User: The target is Phytoplasma 30S ribosomal protein S15: MALNKEQKRKILEQYDANLINTGSNKVQFNLLNVDIEILSCHVKKHPGDFQAKRSLMMKLNRLKNIKEML

The starting nanobody, numbered sequentially along its chain, is: EVQLVESGGGLVQPGGSLRLSCAASGFTFSSNFMSWVRQAPGKGLEWIGVIFNKGGANYNPSLKSLVTISRDNSKNTLYLQMNSLRAEDTATYYCARDDGSSLLGLRDGMDIWGQGTTVTVSS

Predicted complex (target, then binder):
């Protein structure tokens, strides 16, 4: 379950538009946090969806890597 | 230095309520998922739940009706509200910084832990 364009824009407005010009890493971090929360809800409801679990694992690893660059 | 300090434990009667606090320092609290874990005497660790950066939470299903996790990012503080406490809820309660591995049922992603606070439920 991925965020659409409108959802991404709304999130950016809430997380701080002033950070757009300082780094895509902060923006990516904020978007990824929301994406992970939504995907975790799906995984909880559908524990047999192994593709979703794999996607969640990959997103968590990416979050970890981005956090180290902030 | 990175530090987590739990407080609010103590003796409470069955059916009572208690709120635990976890004060965080030395890292950007608002950028990190946080978990509560407990350990009853003579038993293993039991994961309670994880809270996302903005305050949504994912709970252990067996404890969901008993607990509420919240956070105040302006105070760098994590909370655990417990209601309708029973003798089996007697345990040491820990807060931990969580890289999100708990969402997959894993515990090895909790890298920093507090010293714990003890809750005793006894008549």
């Amino acid at each position: 379950m991925a965020l659409n364009k409108e959802q991404k824009r709304k999130i950016l407005e809430q997380y701080d538009a002033n950070l757009i010009n300082t780094g895509s890493n902060k923006v990516q971090f904020n978007l990824l946090n929301v994406d992970i929360e939504i995907l975790s809800c799906h995984v909880k409801k559908h524990p047999g969806d192994f593709q979703a679990k794999r996607s969640l694992m990959m997103k968590l690893n990416r979050l970890k890597n981005i956090k180290e660059m902030l | 230095e990175v530090q987590l300090v739990e407080s609010g434990g103590g003796l409470v009667q069955p059916g009572g309520s208690l709120r635990l606090s976890c004060a965080a320092s030395g890292f950007t609290f608002s950028s990190n998922f946080m978990s509560w874990v407990r350990q009853a005497p003579g038993k293993g660790l039991e994961w309670i739940g994880v809270i996302f950066n903005k305050g949504g939470a994912n709970y252990n299903p067996s404890l969901k009706s008993l607990v509420t996790i919240s956070r105040d990012n302006s105070k760098n503080t994590l909370y655990l509200q417990m209601n309708s406490l029973r003798a089996e809820d007697t345990a040491t309660y820990y807060c931990a910084r969580d890289d999100g591995s708990s969402l997959l049922g894993l515990r090895d992603g909790m890298d920093i832990w507090g010293q714990g606070t003890t809750v005793t439920v006894s008549s």

Advisor: All structures and effects here are computed, not measured by experiment.

User: Nanobody N53, in CDR2, hydrogen-bonds to target N33. Is the N53R variant a stronger or weaker binder than the starting reference?

Advisor: Much weaker, by prediction. No reliable binding pose emerges. Arginine may be too long for a spot that suits a compact amide.

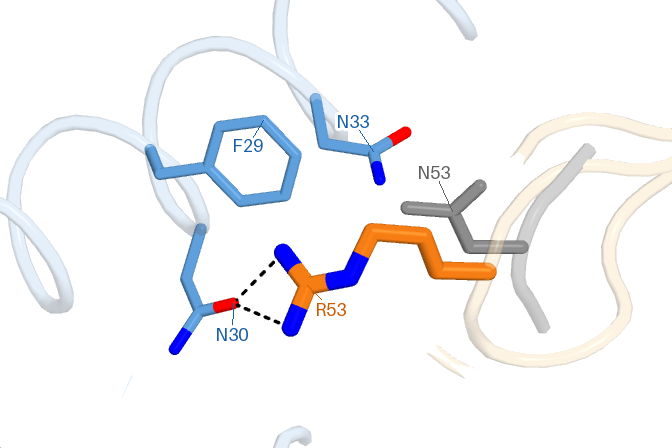
N53R near target F29, N30 and N33, with the old side chain gray, the new one orange and target residues blue. Dashes in these pictures mark polar contacts in a single prediction; the text counts only contacts that most of the models share.

User: K54 in CDR2 has no stable target contact. Does K54V show enhanced affinity over the reference?

Advisor: No, predicted affinity is diminished. Valine only grazes target E37, which doesn't explain the loss.

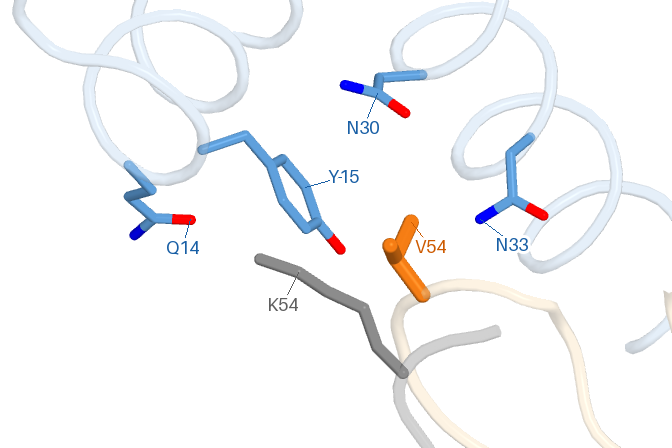
K54V near target Q14, Y15, N30 and N33.

User: L103 in CDR3 rests against target S40. Does L103H enhance binding?

Advisor: No, it sharply reduces modelled binding, leaving no dependable pose. A polar ring probably fits poorly where the nonpolar leucine sits.

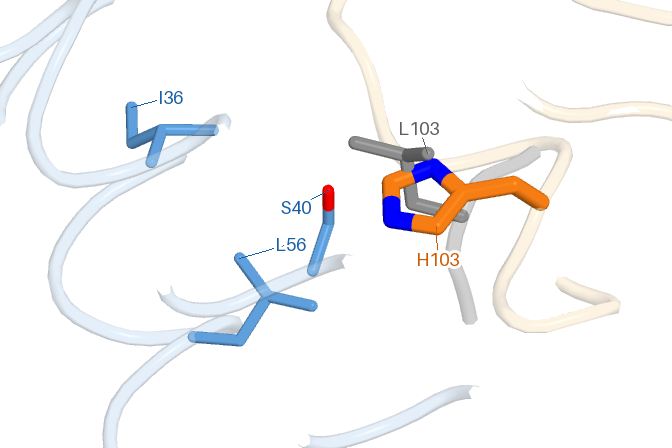
L103H overlaid on the reference pose, with target I36, S40 and L56.

User: D99 in CDR3 brushes target L60 and K64. Does D99I retain, exceed or fall short of the reference's binding?

Advisor: It is predicted to fall far short, with no clear placement on the target. Aspartate may support the loop's shape or complement target K64's positive charge.

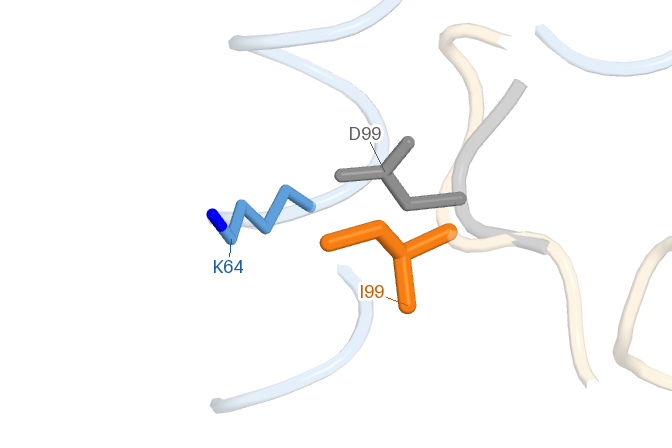
D99I overlaid on the reference pose, with target K64.

User: F33 in CDR1 lies against target I36 and L63. Is F33Y beneficial, detrimental or neutral?

Advisor: Highly beneficial in the predictions, so this variant becomes the reference. Tyrosine keeps both contacts and also touches and hydrogen-bonds to target N33, which loses its bond to nanobody N53. The added hydroxyl likely satisfies a polar partner while the ring still covers the hydrophobic patch.

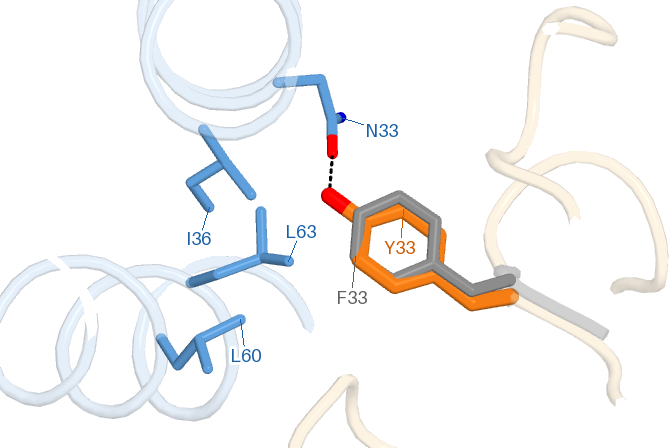
F33Y near target N33, I36, L60 and L63.

User: F52 in CDR2 presses against target E37. Is F52I worth synthesizing for tighter binding?

Advisor: No, it is expected to bind far worse, and no convincing complex forms. Branched isoleucine probably can't reproduce the ring's broad contact with the target helix.

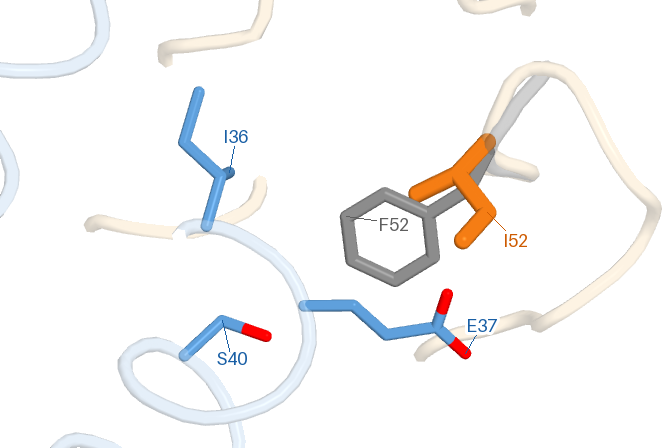
F52I overlaid on the reference pose, with target I36, E37 and S40.

User: Y59 in CDR2 grazes target K44. Is Y59W stronger or weaker than the reference?

Advisor: Much weaker, as modelled. Tryptophan still grazes K44. Nanobody N58 gains a hydrogen bond to target S40, but nanobody S31 loses its contact with target F29. The larger ring may shift how the nanobody sits.

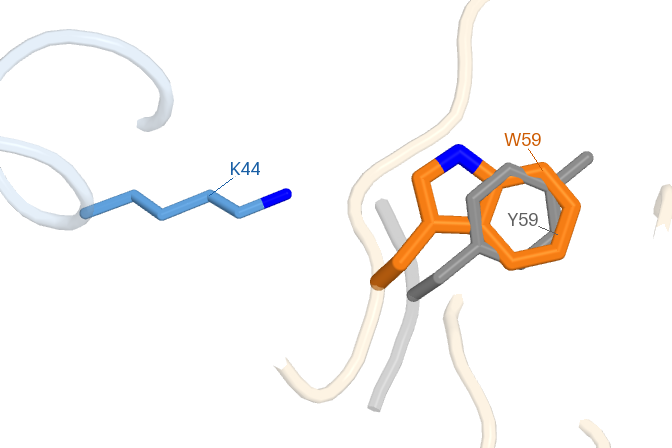
Y59W near target K44.

User: Does F52H, replacing the ring against target E37, show enhanced affinity?

Advisor: No, computed affinity is greatly diminished, and the pose is uncertain. A ring alone seems insufficient, perhaps because histidine is smaller and more polar.

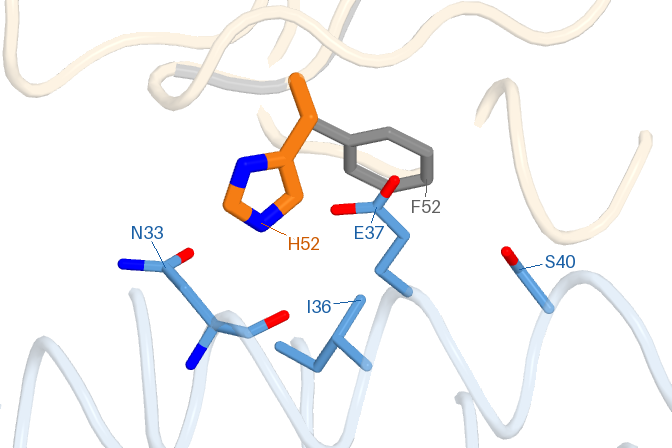
F52H overlaid on the reference pose, with target N33, I36, E37 and S40.

User: Does Y59Q, replacing the tyrosine that skims target K44, enhance binding?

Advisor: No, predicted binding is essentially unaltered, so the reference keeps Y59. Q59 forms a backbone hydrogen bond with K44. Nanobody D99 gains a salt bridge to target K64, and the nanobody's own K64 no longer sits near the like-charged target K44. These changes look favorable, so the contacts don't explain the tie.

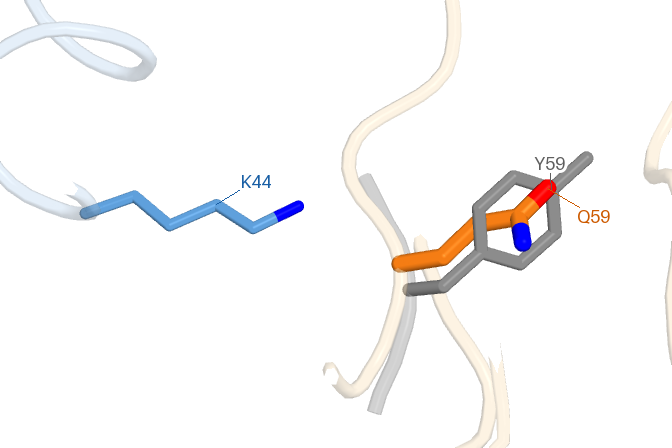
Y59Q near target K44.

User: G100 in CDR3 lightly touches target L60. Does G100Y retain, exceed or fall short of the reference's binding?

Advisor: It falls far short in the modelling, without a trustworthy pose. There may be no room for a ring, or the loop may need glycine's flexibility.

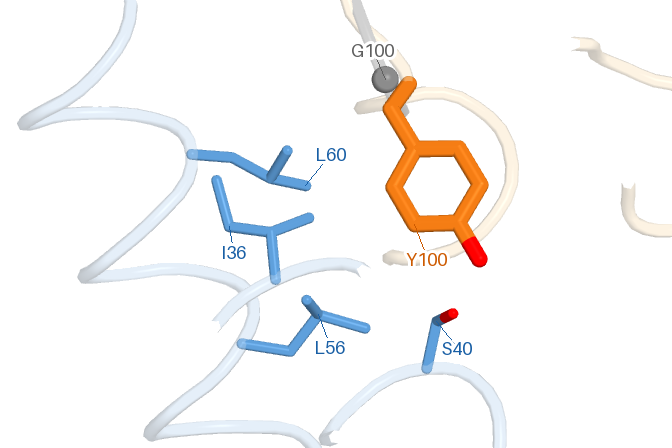
G100Y overlaid on the reference pose, with target I36, S40, L56 and L60.

User: Y59A trims the side chain that just reaches target K44. Is this swap beneficial, detrimental or neutral?

Advisor: Severely detrimental, by prediction, with no settled pose. Since glutamine is tolerated but alanine and tryptophan aren't, the position may need a fairly long, polar side chain of limited bulk.

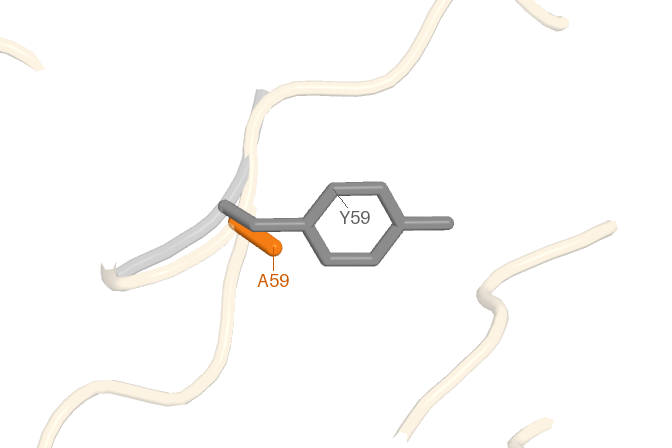
Y59A overlaid on the reference pose, with no target residue close enough to draw.

User: Is F52T, again at the contact with target E37, worth making for tighter binding?

Advisor: No, it is predicted to bind far worse and can't be placed reliably. Small, polar threonine presumably gives up most of phenylalanine's packing surface.

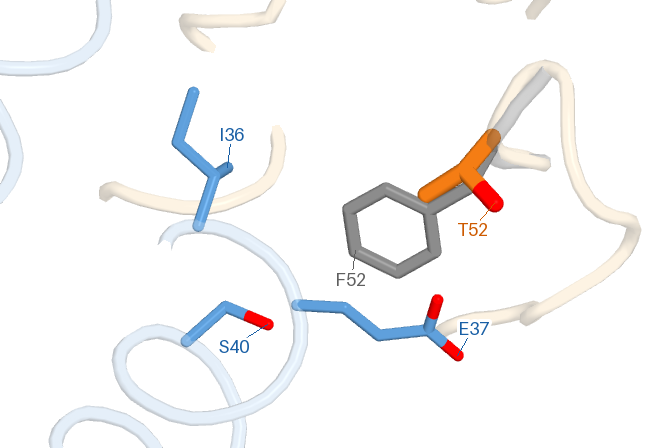
F52T overlaid on the reference pose, with target I36, E37 and S40.

User: S31 in CDR1 sits against target F29. Is S31L stronger or weaker than the reference?

Advisor: Stronger, by prediction. This variant, carrying F33Y and S31L, becomes the reference. Leucine keeps the F29 contact and also reaches target L70, likely covering hydrophobic surface that serine is too short and polar to use.

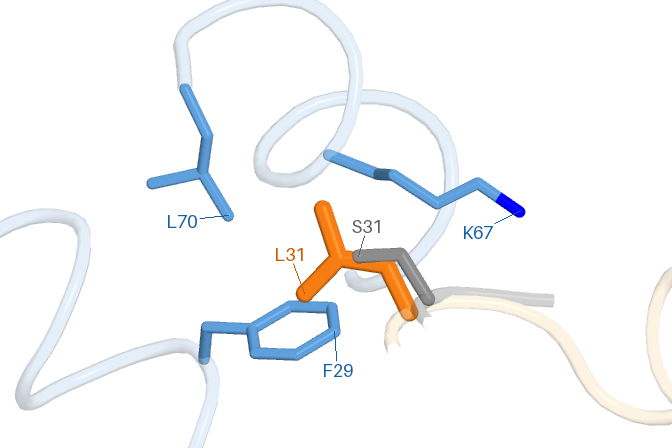
S31L near target F29, K67 and L70.

User: L104 in CDR3 nestles among target K53, L56 and M57. Does L104W show enhanced affinity?

Advisor: No, expected affinity is greatly diminished, and no credible pose appears. Tryptophan is probably too bulky for that space.

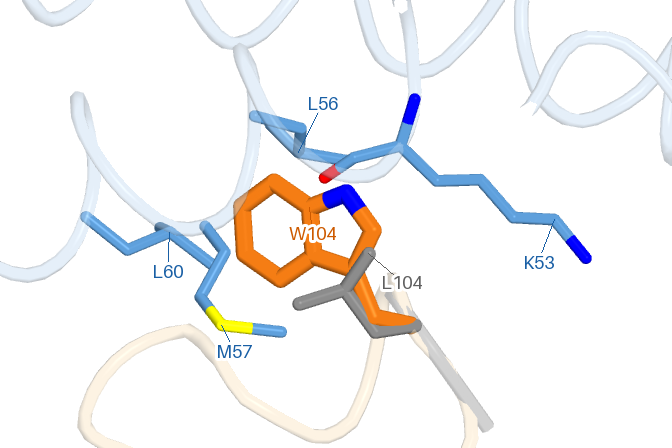
L104W overlaid on the reference pose, with target K53, L56, M57 and L60.

User: Does L104D, beside those same three target residues, enhance binding?

Advisor: No, it strongly reduces predicted binding, again leaving the pose unresolved. Despite target K53 nearby, burying a charge against leucine and methionine is likely costly.

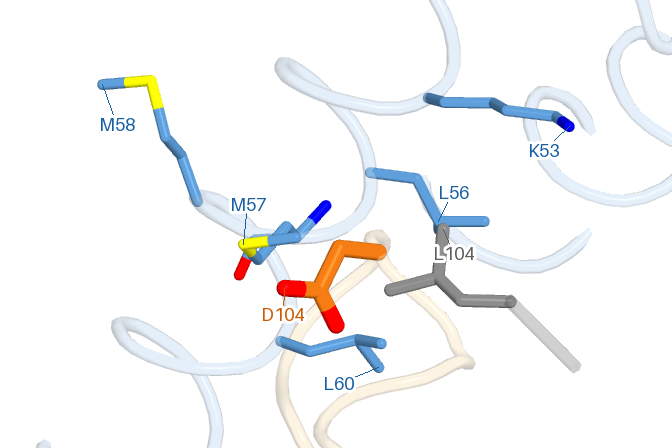
L104D overlaid on the reference pose, with target K53, L56, M57, M58 and L60.

User: N58 in CDR2 brushes target S40 and K44. Does N58H retain, exceed or fall short of the reference's binding?

Advisor: It retains it, as computed, and the reference keeps N58. Histidine hydrogen-bonds to target S40 and lies against S40 and C41, while nanobody L31 gains contact with target K67. The cost of stripping water from polar groups may offset these additions.

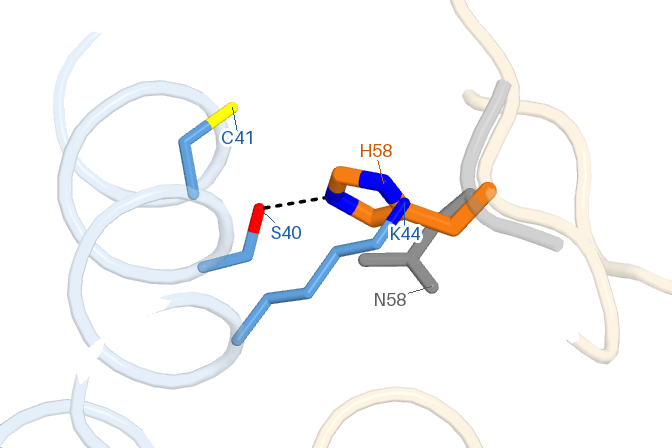
N58H near target S40, C41 and K44.

User: Choose one label for F52L, at the contact with target E37: beneficial, detrimental or neutral.

Advisor: Strongly detrimental in the predictions, although leucine still rests against E37. Together with the other swaps here, this suggests that phenylalanine's size, flatness and nonpolar character matter in combination.

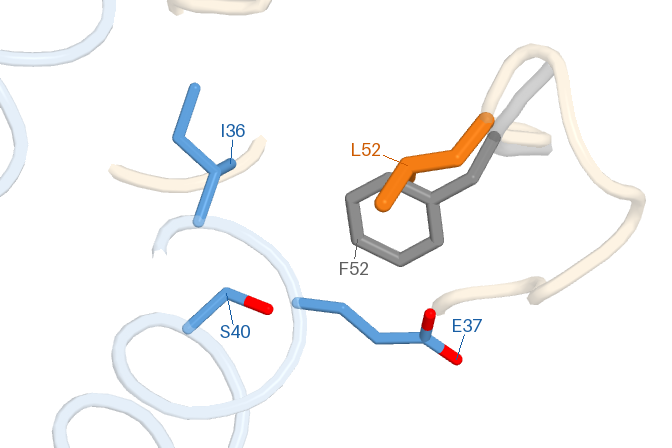
F52L near target I36, E37 and S40.

User: L103A shortens the leucine against target S40. Is it worth synthesizing for tighter binding?

Advisor: No, it is expected to bind far worse. Alanine only skims target S40, V43 and L56, probably leaving a gap that leucine fills.

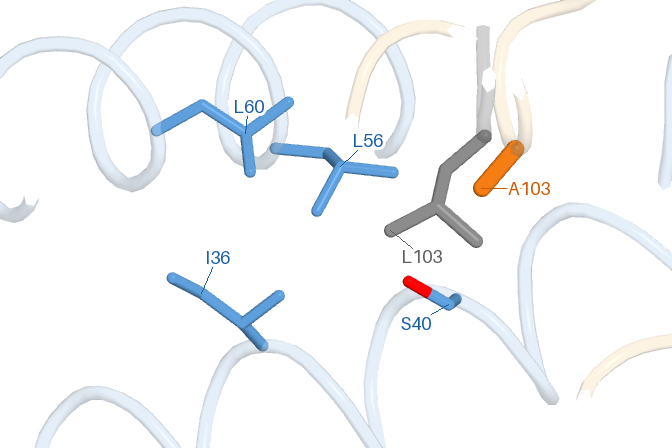
L103A near target I36, S40, L56 and L60.

User: Which design is best overall?

Advisor: The variant with F33Y and S31L, which has a confidently modelled interface and is predicted to bind far better than the start: EVQLVESGGGLVQPGGSLRLSCAASGFTFSLNYMSWVRQAPGKGLEWIGVIFNKGGANYNPSLKSLVTISRDNSKNTLYLQMNSLRAEDTATYYCARDDGSSLLGLRDGMDIWGQGTTVTVSS

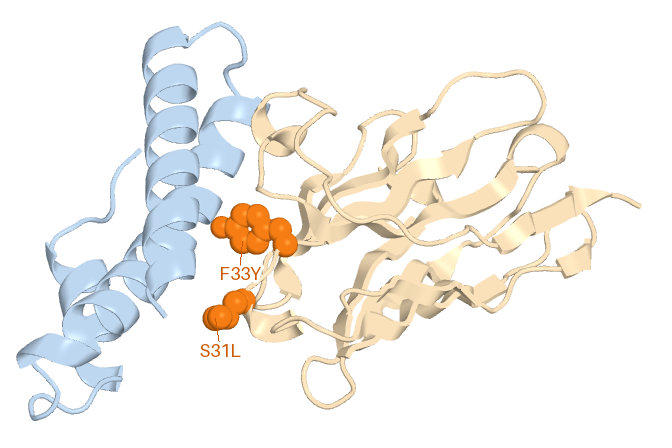
The whole final complex, with the target pale blue, the nanobody pale orange and its changed side chains, L31 and Y33, as orange spheres.

User: What does this target want from a binder?

Advisor: The predictions favor closely fitted, mostly nonpolar side chains against its helices, with a few well-placed hydrogen bonds. In CDR1, that means leucine at 31 spanning target F29 and L70, and tyrosine at 33 covering target I36 and L63 while bonding to target N33. Nanobody N32 bonds to target K67, though no swap tests it. CDR2 favors phenylalanine at 52 against target E37, and CDR3 favors leucines at 103, against target S40, and 104, among target K53, L56 and M57.

The predictions disfavor replacing nanobody F52 with smaller residues, shrinking L103 or making it polar, and putting bulk or negative charge at 104. They also favor keeping N53, K54, D99 and G100, and tyrosine or glutamine at 59. A residue with little target contact isn't necessarily free to change, and extra contacts don't always improve predicted binding.